Student: How does a binder grip a patch where exposed aromatic rings lie among charged side chains? That is the problem posed by this cold shock domain-containing protein from a Chloroflexota bacterium.

The target sequence is: MLLVSPRSATMLRVVNLPSRTDRATCRSLFGKRLEVPVTTGTIKKVVADRGFGFIAAEDAKEYFFHRGGLDSSLDFDRLTGGERVEFEIEASAKGPRANRVRSA

The starting nanobody is: QVQLVETGGGLVQPGGSLKLSCAASGSISSFDAMGWYRQAPGKQRELVATMIPGYRPRSEDSVKGRFTISRDNAKNTVYLQMNSLKPEDTAVYYCNAFDLANPGQEYWGQGTQVTVSS

Predicted starting complex, target first:
Amino acid sequence: MLLVSPRSATMLRVVNLPSRTDRATCRSLFGKRLEVPVTTGTIKKVVADRGFGFIAAEDAKEYFFHRGGLDSSLDFDRLTGGERVEFEIEASAKGPRANRVRSA
Amino acid sequence: QVQLVETGGGLVQPGGSLKLSCAASGSISSFDAMGWYRQAPGKQRELVATMIPGYRPRSEDSVKGRFTISRDNAKNTVYLQMNSLKPEDTAVYYCNAFDLANPGQEYWGQGTQVTVSS
């Protein structure tokens, strides 16, 4: 019995979750499949007094990030621009933003 | 063409209150990293309060407990409620926004004068 669950659409919010041949991030201990787009880029601008900045990604787009979206490999107070980073693209009400930003 | 317009400045006695407004002249649905700055004569512009989607609004230490940033989504307007005003709060107050749908786009208002006179 195959489940044609909408799991493929909401897996990031569901902590650990699909695919089918198949697509789920957290359920796939062996998976190279990622449910959340991951890309690389370079820190372009840091708005230090407000705790956010922007990344120029290799897909030719710029992405907003908040200091709370940094992985422990980065310290917001040490960012100056030019750092190579890897991050997940997450949808938001105001467009895509970078999360889980880490040193590449 | 988007412009930010501040209103609500004026002359007020120490201890008084003012509420500043910042309205966009176009569609503001994409504006969200909003902030208020101020610049006193002879000083550099400084952040007063900021509001970022997904995070609690924050006021800087110099005005903590006295100034509050808020937003009315129906009116596409951001406010700065200023209480317990002091002569040191005298400055031109500027609204700032980033368009998070086009992150390279930053907007500033023309500013509104606040004067706290003893």

Tutor: It has to cover the rings while giving the charges polar partners. Every structure and binding outcome we discuss is computed, not measured.

At the start, binder F98 in CDR3 lies against target V47, F52 and F54, while binder I52 and Y55 in CDR2 meet target H66. Target R50 hydrogen-bonds to the binder's CDR1 backbone, T50 and N96. Binder D32 and E106 form salt bridges with target K94 and K45, respectively.

Student: Say we put R58K/N96R into the binder. Gain, loss, or no real change?

Tutor: A large predicted loss. Binder R58 originally hydrogen-bonds to the backbone of target D49, and binder N96 to target R50, but the variant has no reliable placement. An arginine beside target R50 might be crowded and repelled, though this step cannot separate the two mutations. We keep the starting design.

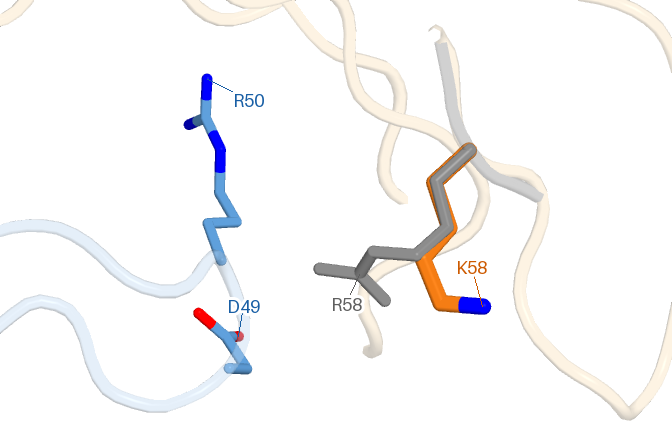
R58K is overlaid on the earlier pose near target D49 and R50, with the old side chain gray, the new one orange and target residues blue. Here and below, any dashes link polar atoms that lie close in one sampled model; the text goes by what most predictions agree on, which may be fewer bonds.

Student: I only have budget for improvements. Does L100A/A101G qualify?

Tutor: It qualifies; predicted binding goes up. In CDR3, L100 rests on target F64 and A101 grazes target K94, whereas neither replacement holds a steady contact. Binder D32 now reaches target F64, and binder A33 loses its backbone hydrogen bond to target R50. Smaller residues may let the loops settle better, but neither mutation can claim that alone. The pair carries forward.

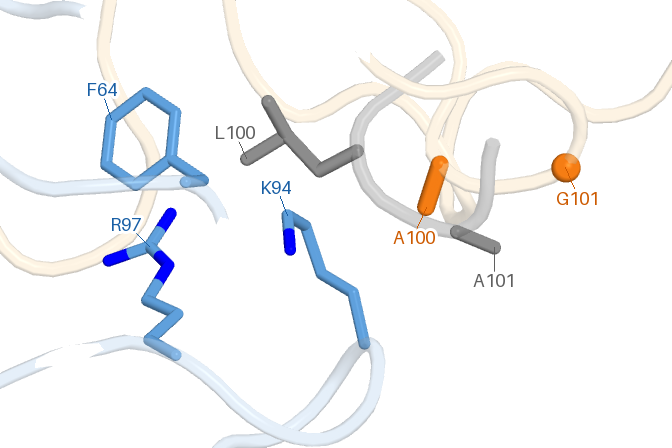
L100A/A101G is shown with target F64, K94 and R97.

Student: Would adding I52Y/R58K loosen the binder's grip?

Tutor: Yes, its modelled grip loosens greatly. Binder I52 touches target F52 and F64; tyrosine keeps the first but trades the second for target H66. Lysine at binder position 58 loses the bond to target D49. Either change could be responsible, and neither is kept.

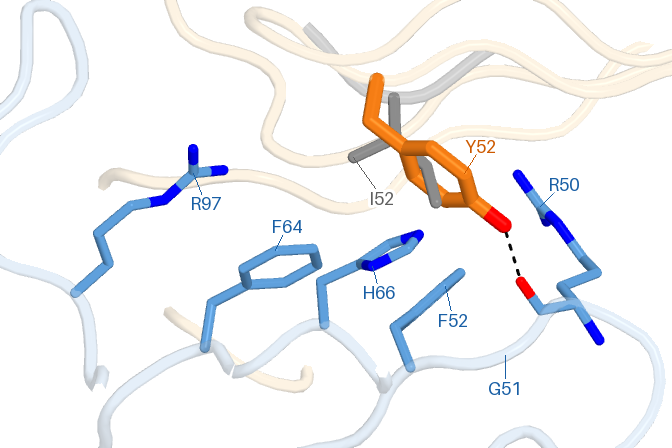
I52Y is shown with target residues including F52, F64 and H66.

Student: If S29F were the only difference from the best design so far, would binding remain the same?

Tutor: Yes, it is predicted to stay about the same. S29 in CDR1 only brushes target K94, and phenylalanine finds no lasting partner, so the ring seems to add nothing. Serine stays.

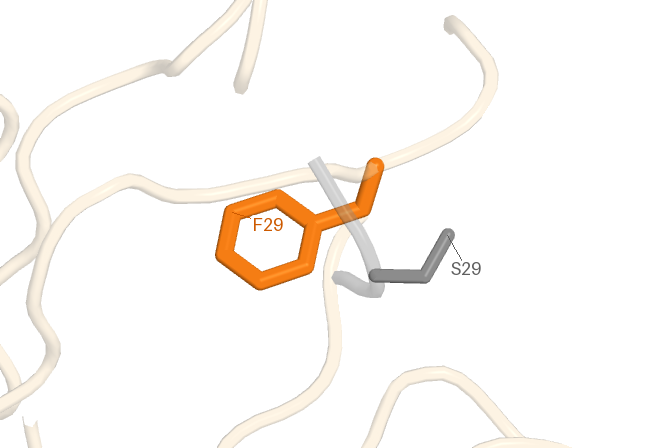
S29F is shown with the old binder overlaid on the new pose and no target residue close enough to draw.

Student: How would you classify binding with R58Y: increased, decreased, or unchanged?

Tutor: Sharply decreased, in the prediction. Arginine bonds to the backbone of target D49, while the tyrosine variant cannot be placed with confidence. A rigid ring may fit poorly here, but that is conjecture. We keep arginine.

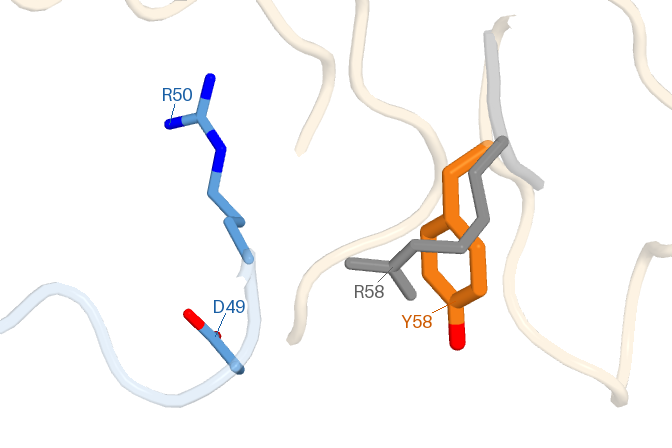
R58Y is overlaid on the earlier pose beside target D49 and R50.

Student: Say we use R58S instead. Gain, loss, or no real change?

Tutor: No real change is predicted. Serine gives up the hydrogen bond to target D49 and makes no stable contact in its place, which suggests that this bond is dispensable. The mutation is not adopted.

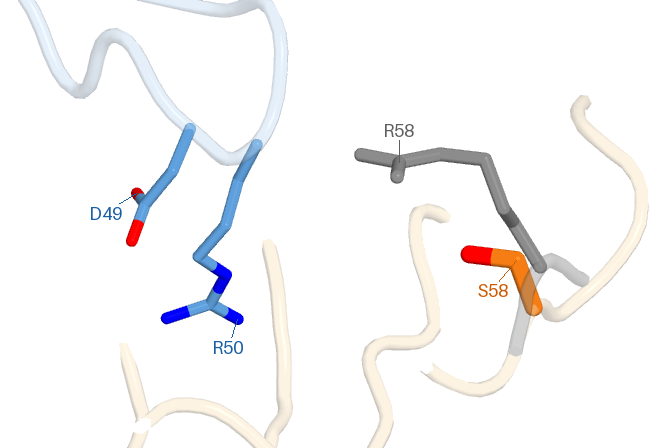
R58S is shown with target D49 and R50.

Student: Does P53L qualify as an improvement?

Tutor: It doesn't; computed binding is flat. At this CDR2 position, leucine preserves proline's contact with target K94 and backbone hydrogen bond to target R97. It also leans on that arginine, and binder S29 gains a backbone bond to target K94. The added contacts bring no evident benefit, so proline stays.

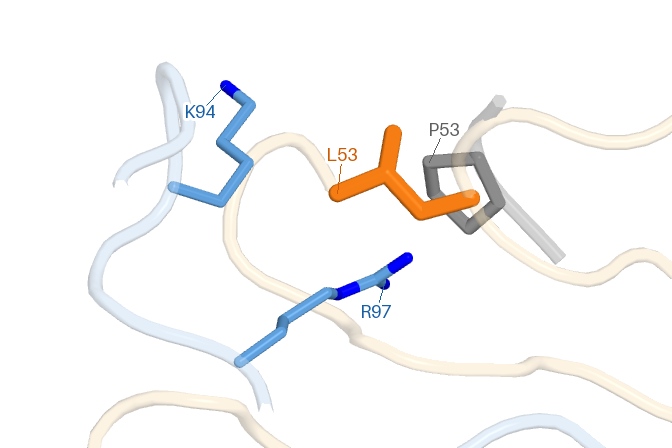
P53L is shown with target K94 and R97.

Student: Would the R58A variant lose grip?

Tutor: Yes, its predicted grip loosens severely, and it is dropped. There is no trustworthy pose to inspect. Losing arginine's bond to target D49 is an inadequate explanation, since serine loses it harmlessly. The contacts don't tell us why alanine differs.

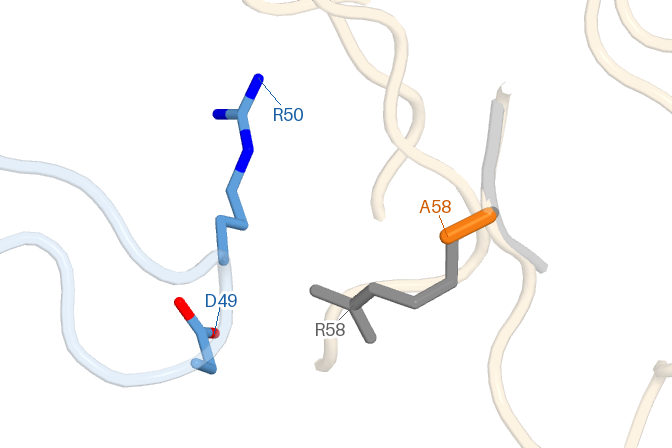
R58A is overlaid on the earlier pose beside target D49 and R50.

Student: With Y55D as the only change, would binding remain the same?

Tutor: No, it is expected to fall steeply. Binder Y55 lies against target H66, and with aspartate the binder's placement becomes uncertain. A short, charged side chain probably cannot replace a broad ring against histidine. Tyrosine stays.

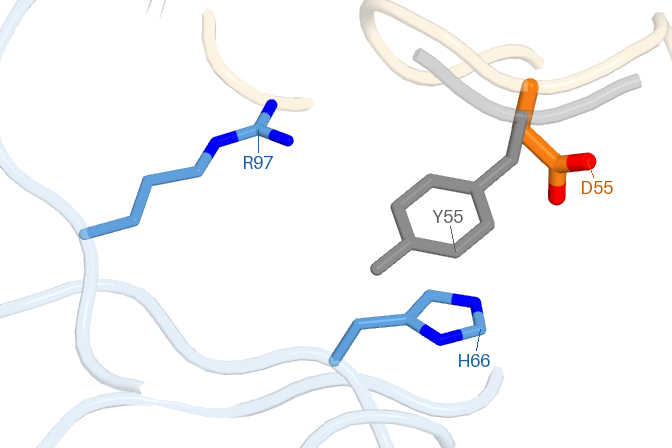
Y55D is overlaid on the earlier pose near target H66 and R97.

Student: Is binding increased, decreased, or unchanged by P103L?

Tutor: Decreased, by prediction, so we keep proline. Both side chains touch target E62, but proline's rigidity may help shape CDR3. Binder F98 also loses contact with target K45, although that happens in the neutral S29F and P53L steps too, so it explains little.

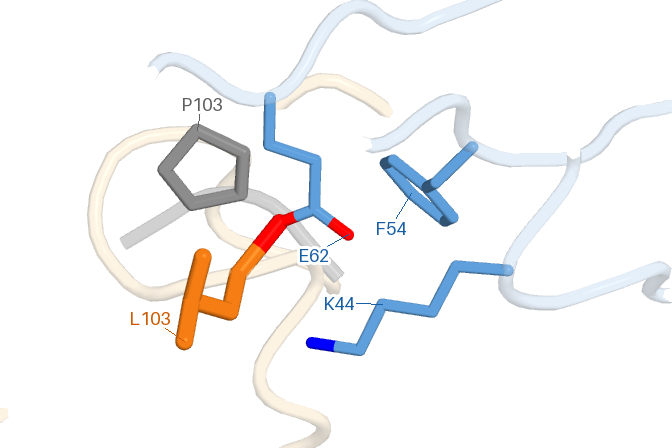
P103L is shown with target K44, F54 and E62.

Student: Suppose we introduce Y55P. Gain, loss, or no real change?

Tutor: A large computed loss, and the mutation is discarded. The ring that meets target H66 is gone, and no dependable pose emerges. Proline may also distort CDR2, but the missing ring is what it shares with Y55D.

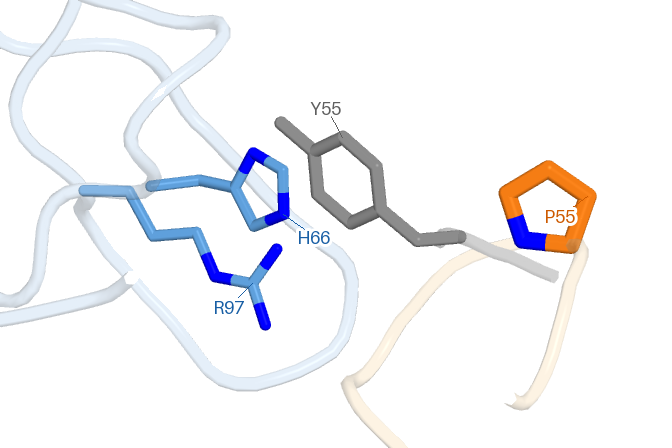
Y55P is overlaid on the earlier pose near target H66 and R97.

Student: Would P53D earn a place in my budget?

Tutor: It would; predicted binding rises. Aspartate retains proline's contacts and adds salt bridges to target K94 and R97, along with packing against the latter. Binder S29 and Y55 gain hydrogen bonds to target K94 and H66, respectively. Since leucine here is neutral in effect, placing a negative charge between two basic side chains is the likely advantage. P53D joins the best design so far.

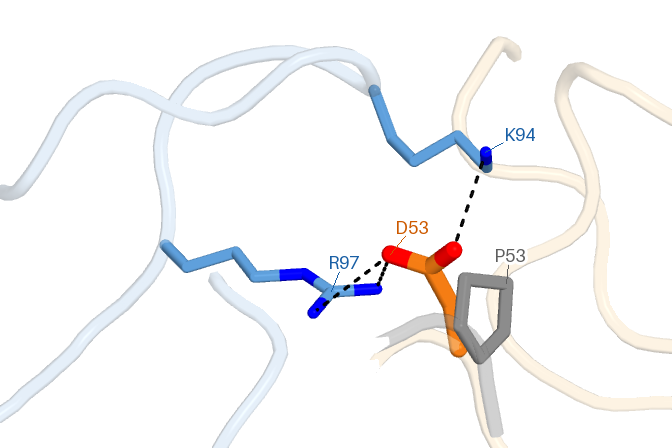
P53D is shown with target K94 and R97.

Student: Would that design lose grip with R56K/A100L?

Tutor: Yes, a great deal in the model. Neither residue at CDR2 position 56 steadily engages the target. Binder A100 by now sits against target K94, which leucine only skims, and binder D53 stops packing against target R97. The extra bulk may disturb this corner, but R56K could also contribute. Both are left behind.

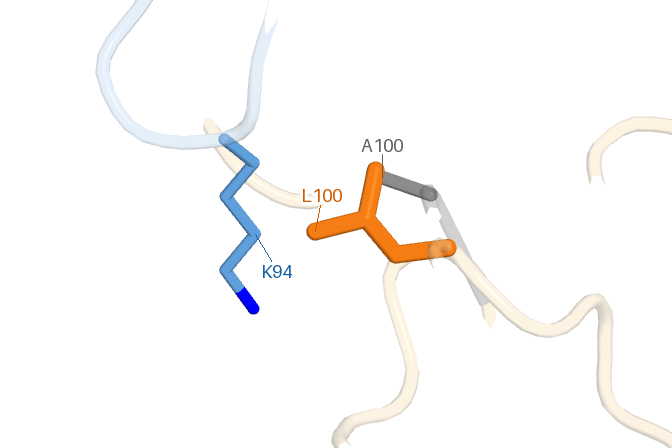
A100L is shown with target K94.

Student: If only F98V changed, would binding hold steady?

Tutor: No, predicted binding drops heavily. Valine still touches target F52 and F54 but no longer reaches target V47, and binder G104 switches its backbone hydrogen bond from target K45 to E62. The larger ring probably covers these hydrophobic strands more fully. Phenylalanine stays.

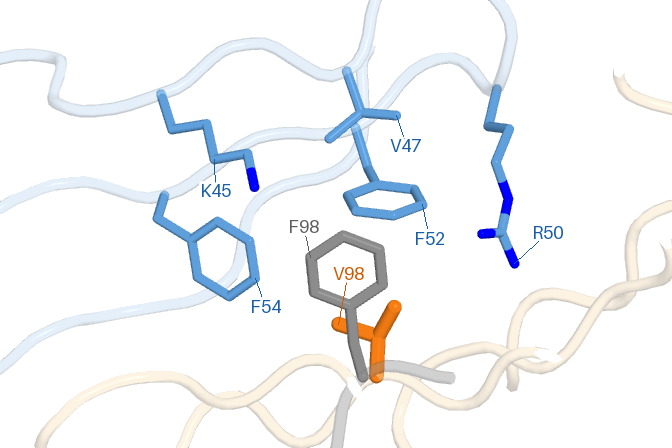
F98V is shown with target residues including V47, F52 and F54.

Student: How do you classify A33P: increased, decreased, or unchanged?

Tutor: Increased, according to the prediction. Alanine in CDR1 touches target F52, while proline reaches both F52 and F64. Binder D32 moves its packing from target F64 to K94, and binder P103 picks up target Y63. Binder I52 loses target H66, and binder D53 loses its salt bridge to target K94. Better coverage of the aromatic patch plausibly outweighs those losses. A33P carries forward.

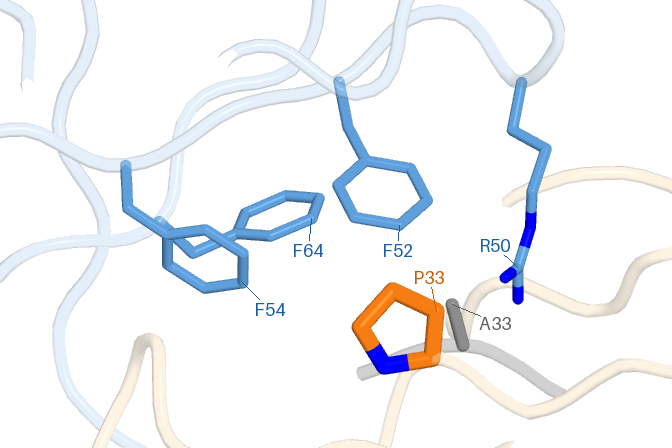
A33P is shown with target R50, F52, F54 and F64.

Student: Say we then make P33V/G104D. Gain, loss, or no real change?

Tutor: A large predicted loss. Valine keeps target F64 but loses F52. G104 in CDR3 lightly touches target K45, F54 and E62, whereas aspartate holds no contact. The binder shifts, gaining contacts with target H66 and K94, but its M34 and Y37 lose hydrogen bonds to target R50 and its L47 leaves target D49. Either mutation might drive the shift, and neither is kept.

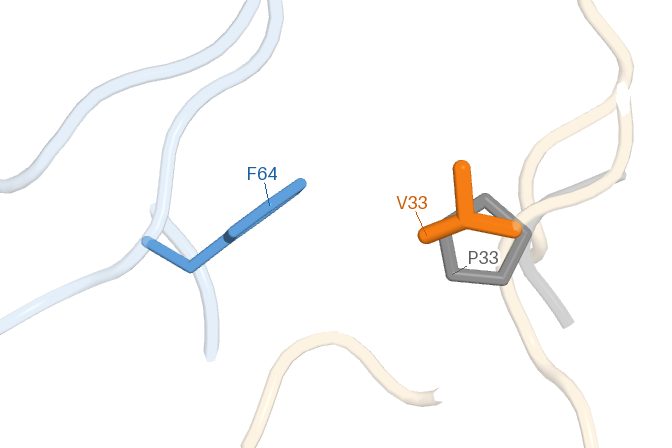
P33V is shown near target F64, with the old binder overlaid on the new pose.

Student: Which design comes out best overall?

Tutor: The one carrying A33P/P53D/L100A/A101G. It is predicted to bind far better than the start, with a confidently modelled interface.

Its sequence is: QVQLVETGGGLVQPGGSLKLSCAASGSISSFDPMGWYRQAPGKQRELVATMIDGYRPRSEDSVKGRFTISRDNAKNTVYLQMNSLKPEDTAVYYCNAFDAGNPGQEYWGQGTQVTVSS

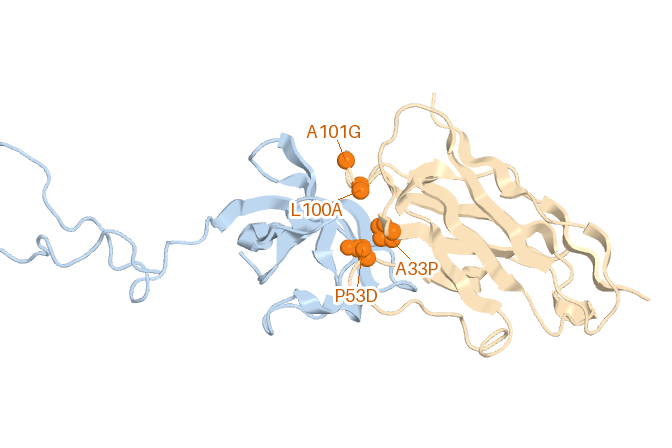
The final complex shows the target in pale blue and the binder in pale orange, with side chains that differ from the start as orange spheres.

Student: So what does this target want from a binder?

Tutor: The predictions favor close nonpolar cover for target F52, F54 and F64, supplied by the binder's aromatic F98, aliphatic I52 and compact P33 and P103. They also favor the ring of binder Y55 against target H66.

Around that core, they favor polar partners. Acidic binder residues D32 and D53 sit by target K94 and R97, and binder E106 pairs with target K45. Target R50 is held by hydrogen bonds to binder Y37, T50, N96 and the M34 backbone. Small residues at binder positions 100 and 101 are favored as a pair.

The predictions argue against removing the binder's rings at 55 and 98 or putting leucine at 103. They also urge caution at binder position 58, where serine is tolerated but alanine and tyrosine are not.